The target is a DUF6398 domain-containing protein from a Phycisphaerae bacterium.

Target sequence: MAAQPQIDERSCRESLERFFGDHPDTATQRRALKALRLLAACETPLRGKPEGWAAGIIYSLANQDRRACGVPGLLNSEVEALFGVSIGTIRKRAAQIERLLAV

Starting nanobody, numbered sequentially along the chain: QVQLQESGGGVVGPGGSLRLACAFSGRTSSIYLAAWFRQTPGEERDFVAAIWLSDGRTSYGDFVEGRFTITRDNAKNTVNLQMNFLKPEDTADYYCAAFVSLGSSGGQDYWGQGTQVTVSS

Every structure and every change in binding described here is a prediction, with no measurement behind it.

## Step 1

Problem: What happens with Y32→I and L33→P in the binder's CDR1, R57→N in CDR2 and D109→S in CDR3? Y32 hydrogen-bonds to the target's E78, while L33, R57 and D109 rest against its L82, R18 and L75, respectively.

Solution: Predicted affinity is far lower, and the starting design stays. The variant cannot be placed reliably on the target. Losing the tyrosine's hydrogen bond or constraining CDR1 with proline could be responsible.

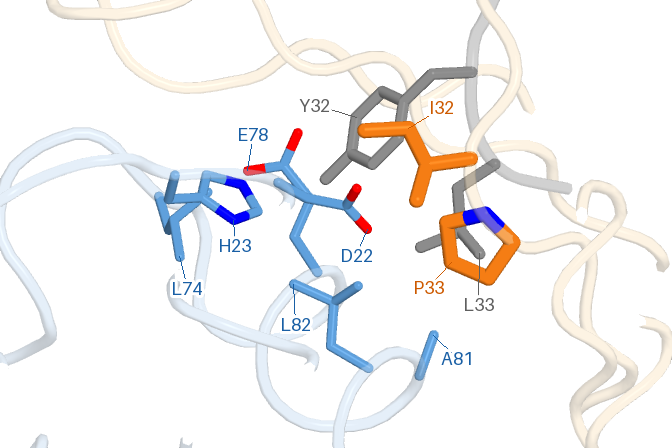
Y32→I and L33→P near target E78 and L82, with old side chains in gray, new ones in orange and target residues in blue. Only one of the repeated predictions is pictured each time, with dashes for its possible hydrogen bonds; a bond that most other predictions lack is treated as absent in the text.

## Step 2

Problem: How do L33→I, R57→V, S59→N and F99→Y fare? On the target, L33 touches L82, R57 crowds the like-charged R18, and S59 hydrogen-bonds to the A81 backbone. F99, in CDR3, lies against S77 and E78.

Solution: The set is expected to help and becomes the running best. I33 reaches target A81 as well as L82, and V57 touches R18 without repelling it. N59 bonds to the backbones of A81 and L82, and Y99 adds a hydrogen bond to S77. Less repulsion and better hydrogen bonding plausibly contribute, though no single mutation can claim the gain.

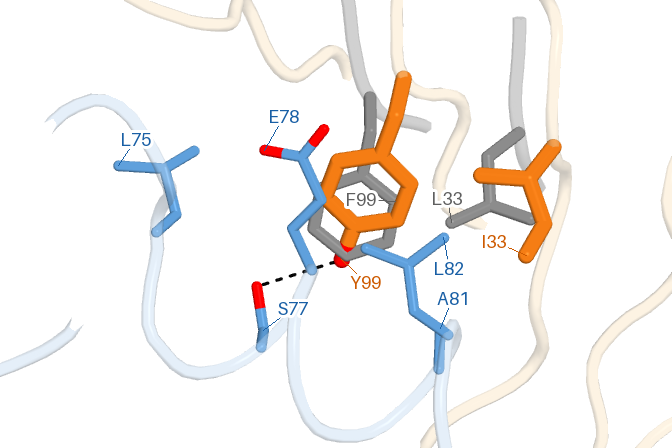
F99→Y and L33→I with target S77, E78, A81 and L82.

## Step 3

Problem: What do Y32→L and Y99→R do? Y32 now touches target D22 and L82 and hydrogen-bonds to H23 and E78. Y99 lies along target S77 and E78, bonding to S77.

Solution: The pair is expected to hurt badly and is dropped. No dependable complex emerges. Arginine might seem to suit the acidic E78, but both rings and their hydroxyls are gone, which probably costs more.

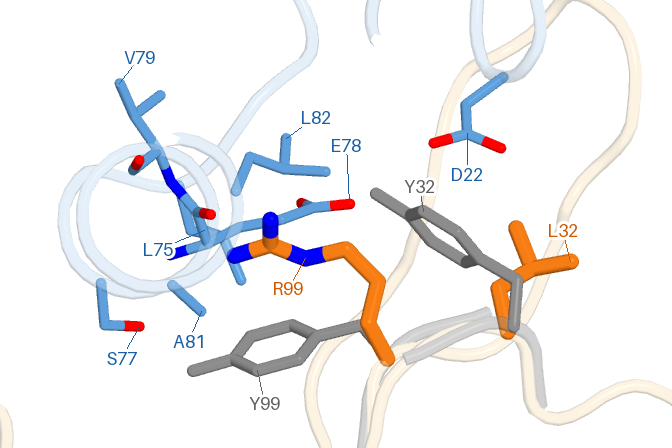
Y99→R and Y32→L near target D22, S77, E78 and L82.

## Step 4

Problem: What follows from S101→K and G106→P in CDR3? S101 only grazes target D22 and H23, and G106 grazes target G73.

Solution: Predicted affinity rises, and both mutations join the running best. K101 forms a salt bridge with target D22, bonds to its backbone and lies against D22 and H23. Lysine's reach and charge seem well suited here. P106 remains marginal to the interface, though it may stiffen the loop.

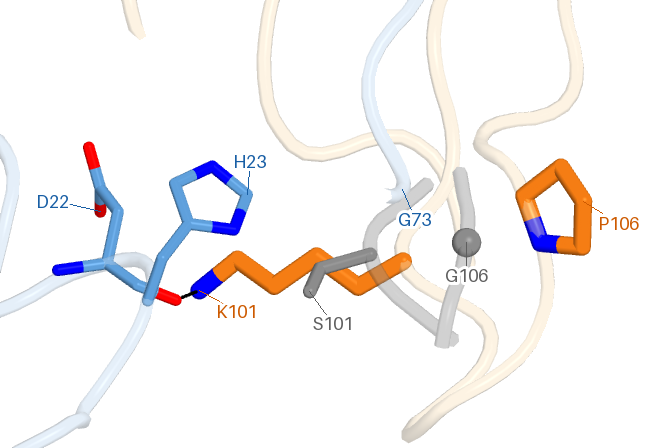
S101→K and G106→P with target D22, H23 and G73.

## Step 5

Problem: How does CDR3 take G107→K and D109→A? G107 makes a backbone-to-backbone hydrogen bond with target G73, and D109 leans on target L75.

Solution: This pair is expected to help and is carried forward. Yet K107 has no persistent partner, and A109 only brushes L75, so the contacts do not explain the gain. Removing a charge from beside a leucine is one possibility.

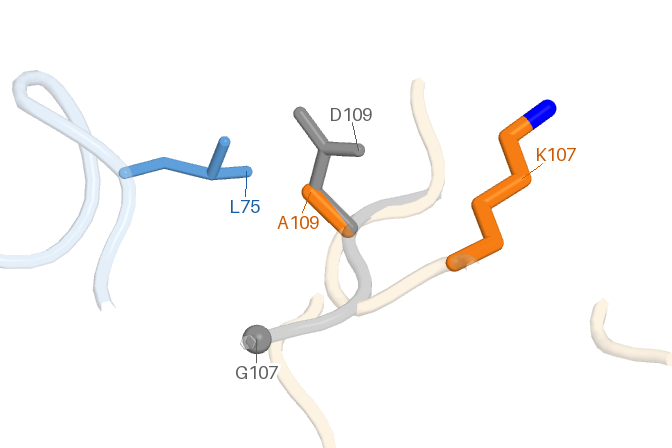
G107→K and D109→A near target L75.

## Step 6

Problem: What is the effect of Y32→R with Y99→L? Y32 sits among target D22, H23 and L82, bonding to H23 and E78. Y99 covers target L75, S77 and E78, bonding to S77.

Solution: Predicted affinity is lower, so the running best stands. R32 forms a salt bridge with E78 but loses the tyrosine's other partners, and L99 lacks the bond to S77. Binder I33 also leaves target A81 and L82. New salt bridges from the framework apparently cannot compensate.

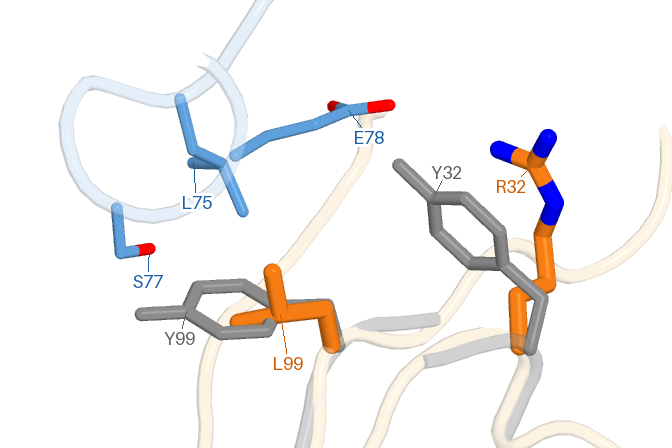
Y99→L and Y32→R with target L75, S77 and E78.

## Step 7

Problem: What about Y32→R, A50→R, D55→K and Y99→Q? The tyrosines hydrogen-bond to target H23, E78 and S77. In CDR2, A50 touches target A81 and D55 forms a salt bridge with target R18.

Solution: A large loss of affinity is predicted, with no credible binding arrangement, and the set is discarded. Besides the missing tyrosines, arginine may be too bulky at position 50, and K55 would face another positive charge.

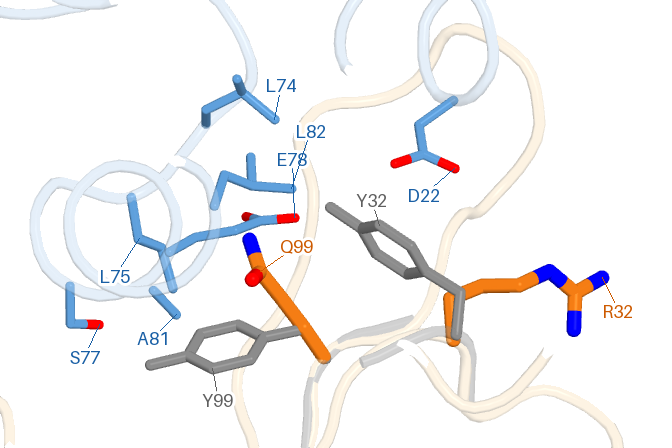
Y32→R and Y99→Q near target D22, S77, E78 and L82.

## Step 8

Problem: How does leucine do in Y32→L and W52→L? Y32 bonds to target H23 and E78. W52, in CDR2, spans target R18 and L82 and hydrogen-bonds to D22.

Solution: Predicted affinity falls steeply, and neither mutation is kept. The variant's position on the target is uncertain. Leucine preserves hydrophobic character but offers neither a flat ring nor a side-chain hydrogen bond, a likely handicap at these sites.

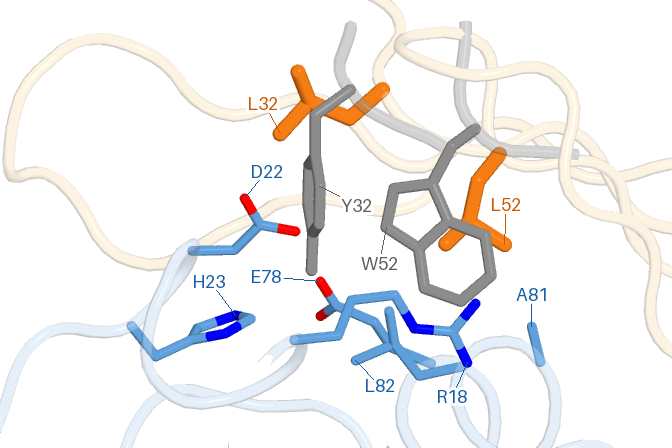
Y32→L and W52→L with target R18, D22, H23, E78 and L82.

## Step 9

Problem: What comes of D55→E and Y99→K? D55 pairs with target R18, while Y99 covers target L75, S77 and E78.

Solution: The mutations are expected to hurt severely and are set aside. No trustworthy complex is predicted. Since glutamate preserves the charge at 55, losing the ring at 99 is the likelier cause, although glutamate's extra length could matter.

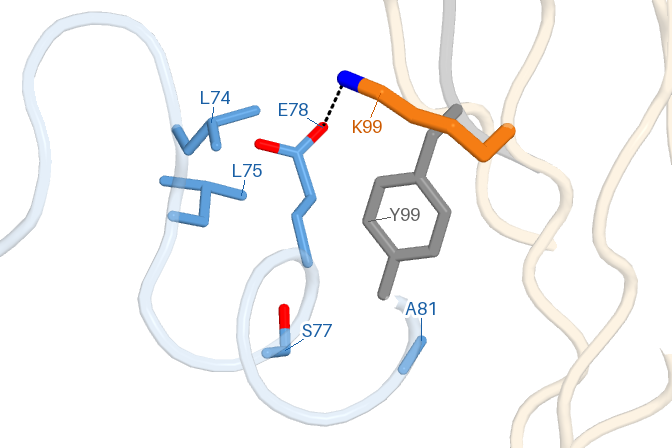
Y99→K near target L75, S77 and E78.

## Step 10

Problem: How do Y32→R, A35→V, Y99→G and A109→V combine? The tyrosines flank target E78. A35, in CDR1, brushes target A81, and A109 brushes target L75.

Solution: Predicted affinity is much lower, and the running best is unchanged. The binder docks differently: R32 lands by the like-charged target R18, G99 loses steady contact, V35 meets A81, and V109 meets A81 and L82. The shift suggests that the tyrosines help set the binder's orientation.

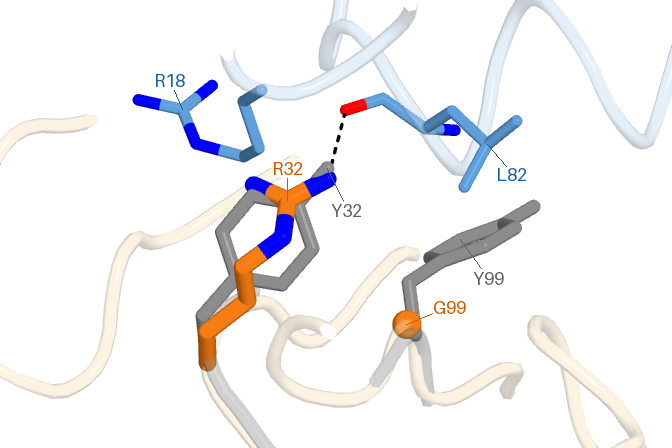
Y32→R and Y99→G with target R18 and L82.

## Step 11

Problem: What do V57→P and Y99→T change? V57 rests against target R18, and Y99 bonds to target S77 while touching L75 and E78.

Solution: They are expected to hurt and are not retained. P57 loses R18, and T99 only skims the tyrosine's partners. Binder Y32 also loses its contacts with target D22 and L82 and its bond to H23. Threonine has a hydroxyl but is probably too short to stand in for tyrosine.

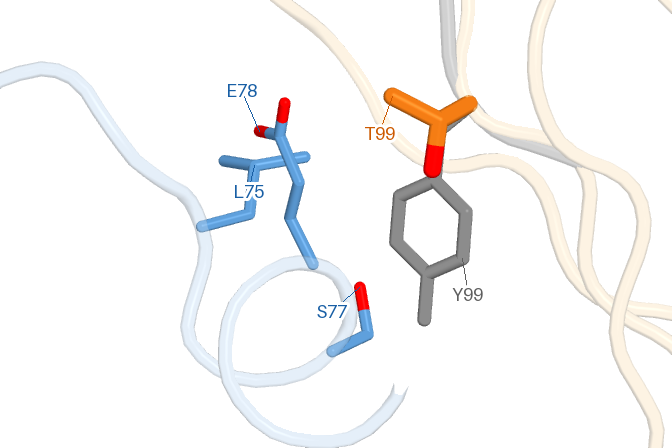
Y99→T with target L75, S77 and E78.

## Step 12

Problem: What results from D55→S, V57→F, N59→Q and Y99→K? D55 and V57 meet target R18, N59 bonds to the backbone of target A81 and L82, and Y99 bonds to target S77.

Solution: Computed affinity drops sharply, leaving the running best in place. With no reliable structure, blame is hard to assign. Serine cannot form the salt bridge, glutamine may overshoot the backbone, and the ring at 99 is missing.

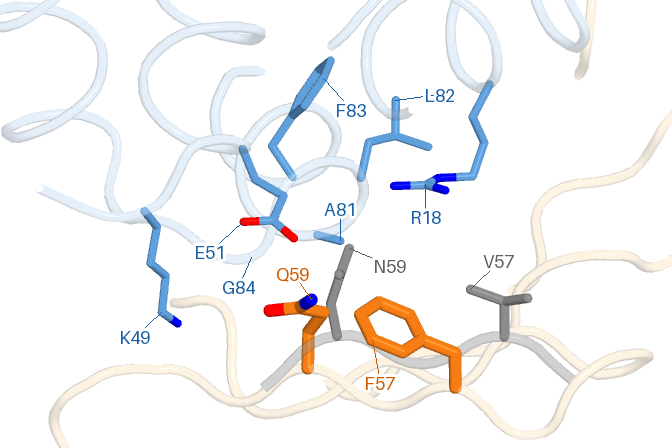
N59→Q and V57→F near target R18, A81, L82 and G84.

## Step 13

Problem: How do the similarly shaped N59→L and the similarly charged K101→R perform? N59 bonds to the backbone of target A81 and L82 and touches G84. K101 lies against target D22 in a salt bridge.

Solution: Far weaker binding is predicted, so both are dropped. L59 touches target E51, F83 and G84 but cannot make asparagine's hydrogen bonds. R101 keeps the salt bridge, with less close packing. The lost backbone bonds look like the larger cost.

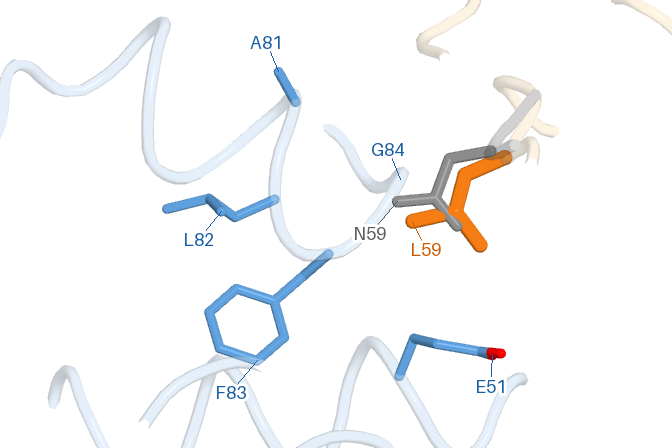
N59→L with target E51, A81, L82, F83 and G84.

## Step 14

Problem: What happens with Y32→K and D55→I? Y32 touches target D22 and L82 and bonds to H23 and E78, while D55 pairs with target R18.

Solution: This is expected to hurt greatly and goes no further. K32 only brushes D22, and I55 only brushes R18. Binder W52 also loses its bond to D22. Despite the acidic neighbors, a positive charge seems a poor substitute for the ring at 32, though the lost salt bridge may share the blame.

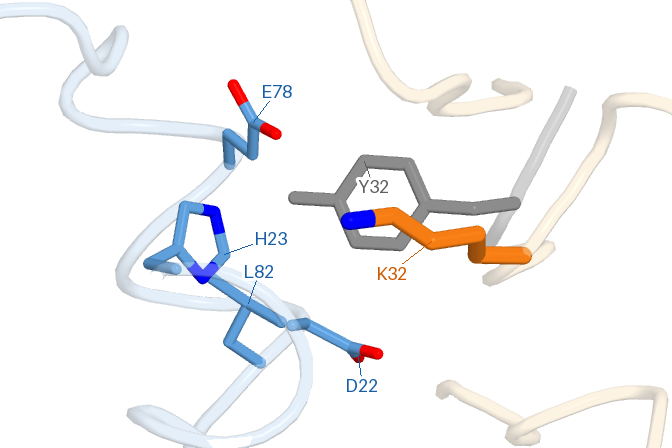
Y32→K with target D22, H23, E78 and L82.

## Step 15

Problem: How does CDR2 respond to W52→F and N59→A? W52 spans target R18 and L82 and bonds to D22. N59 bonds to the backbone of target A81 and L82.

Solution: Predicted affinity is far lower, and the running best holds. F52 still touches R18 and L82 but has no ring NH to offer D22. A59 merely skims target G84. Both remove hydrogen bonds, suggesting that packing alone is insufficient here.

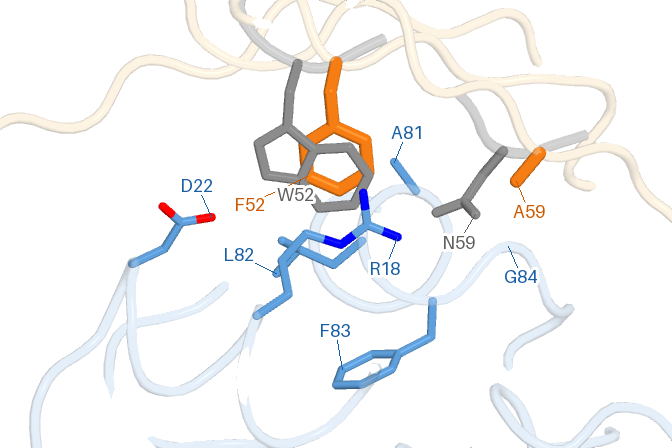
W52→F and N59→A with target R18, D22, A81, L82 and G84.

## Step 16

Problem: What do Y32→I, W52→N, N59→Y and A109→L bring? Y32, W52 and N59 all meet target L82 and make hydrogen bonds around it. A109 grazes target L75.

Solution: The expected harm is large, and the set is rejected. The variant finds no well-defined place on the target. Removing the rings at 32 and 52 probably strips support from L82, while tyrosine may be too big at 59.

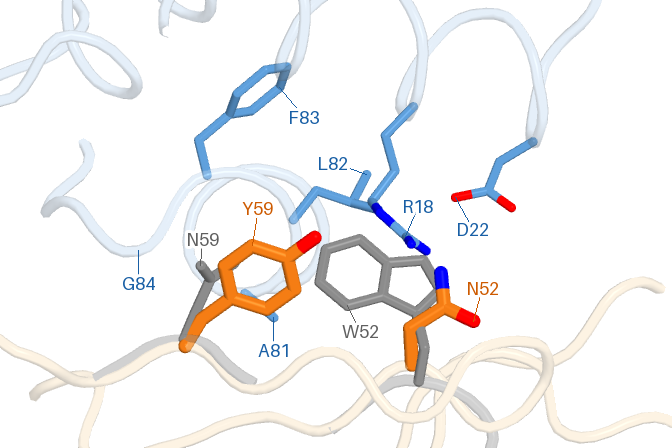
N59→Y and W52→N near target R18, D22, A81 and L82.

## Step 17

Problem: How do the polar replacements Y32→T and Y99→E fare? Both tyrosines contact target E78, with Y32 also bonding to H23 and Y99 to S77.

Solution: Predicted affinity is much lower, and neither is kept. T32 has no lasting contact. E99 bonds to target S77 and the E78 backbone but sits near E78's negative charge. Binder I33 loses target A81 and L82. Repulsion and lost packing likely outweigh those hydrogen bonds.

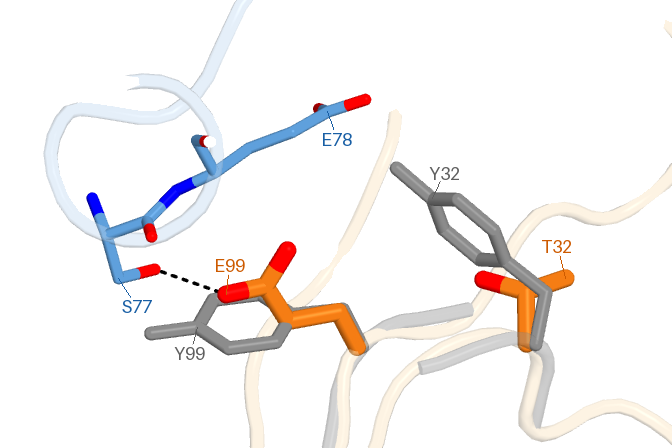
Y99→E and Y32→T with target S77 and E78.

## What the target wants

The overall best is the design from step 5, carrying L33→I, R57→V, S59→N, F99→Y, S101→K, G106→P, G107→K and D109→A. Its interface is modelled with confidence, and its predicted affinity is far higher than the starting design's.

Final sequence: QVQLQESGGGVVGPGGSLRLACAFSGRTSSIYIAAWFRQTPGEERDFVAAIWLSDGVTNYGDFVEGRFTITRDNAKNTVNLQMNFLKPEDTADYYCAAYVKLGSSPKQAYWGQGTQVTVSS

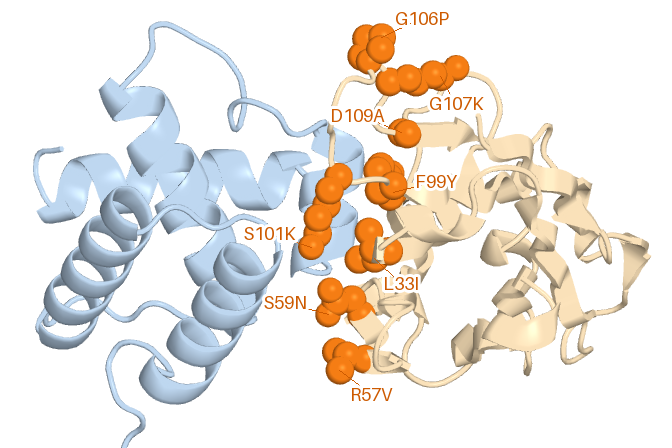
The whole final complex, with the target pale blue, the binder pale orange and side chains that differ from the start as orange spheres.

The predictions favor aromatic side chains that also hydrogen-bond: binder Y32 for target H23 and E78, W52 for D22, and Y99 for S77. Around the target's A81 and L82, they favor hydrophobic I33, a small A50 and a compact, polar N59 that reaches the backbone. Binder F37, F47 and W111 add framework packing along the target's S77 to G84 stretch, while Y60 and D62 engage its K49.

Charges are favored where they have a matching partner: binder K101 by target D22, and D55 by R18, with a neutral V57 alongside. The predictions argue against like charges near target R18 or E78, trading the rings for aliphatic or charged side chains, and giving up the hydrogen bonds at 52 and 59. Because mutations always came in groups, these preferences are inferred from recurring patterns, and no position's contribution is isolated.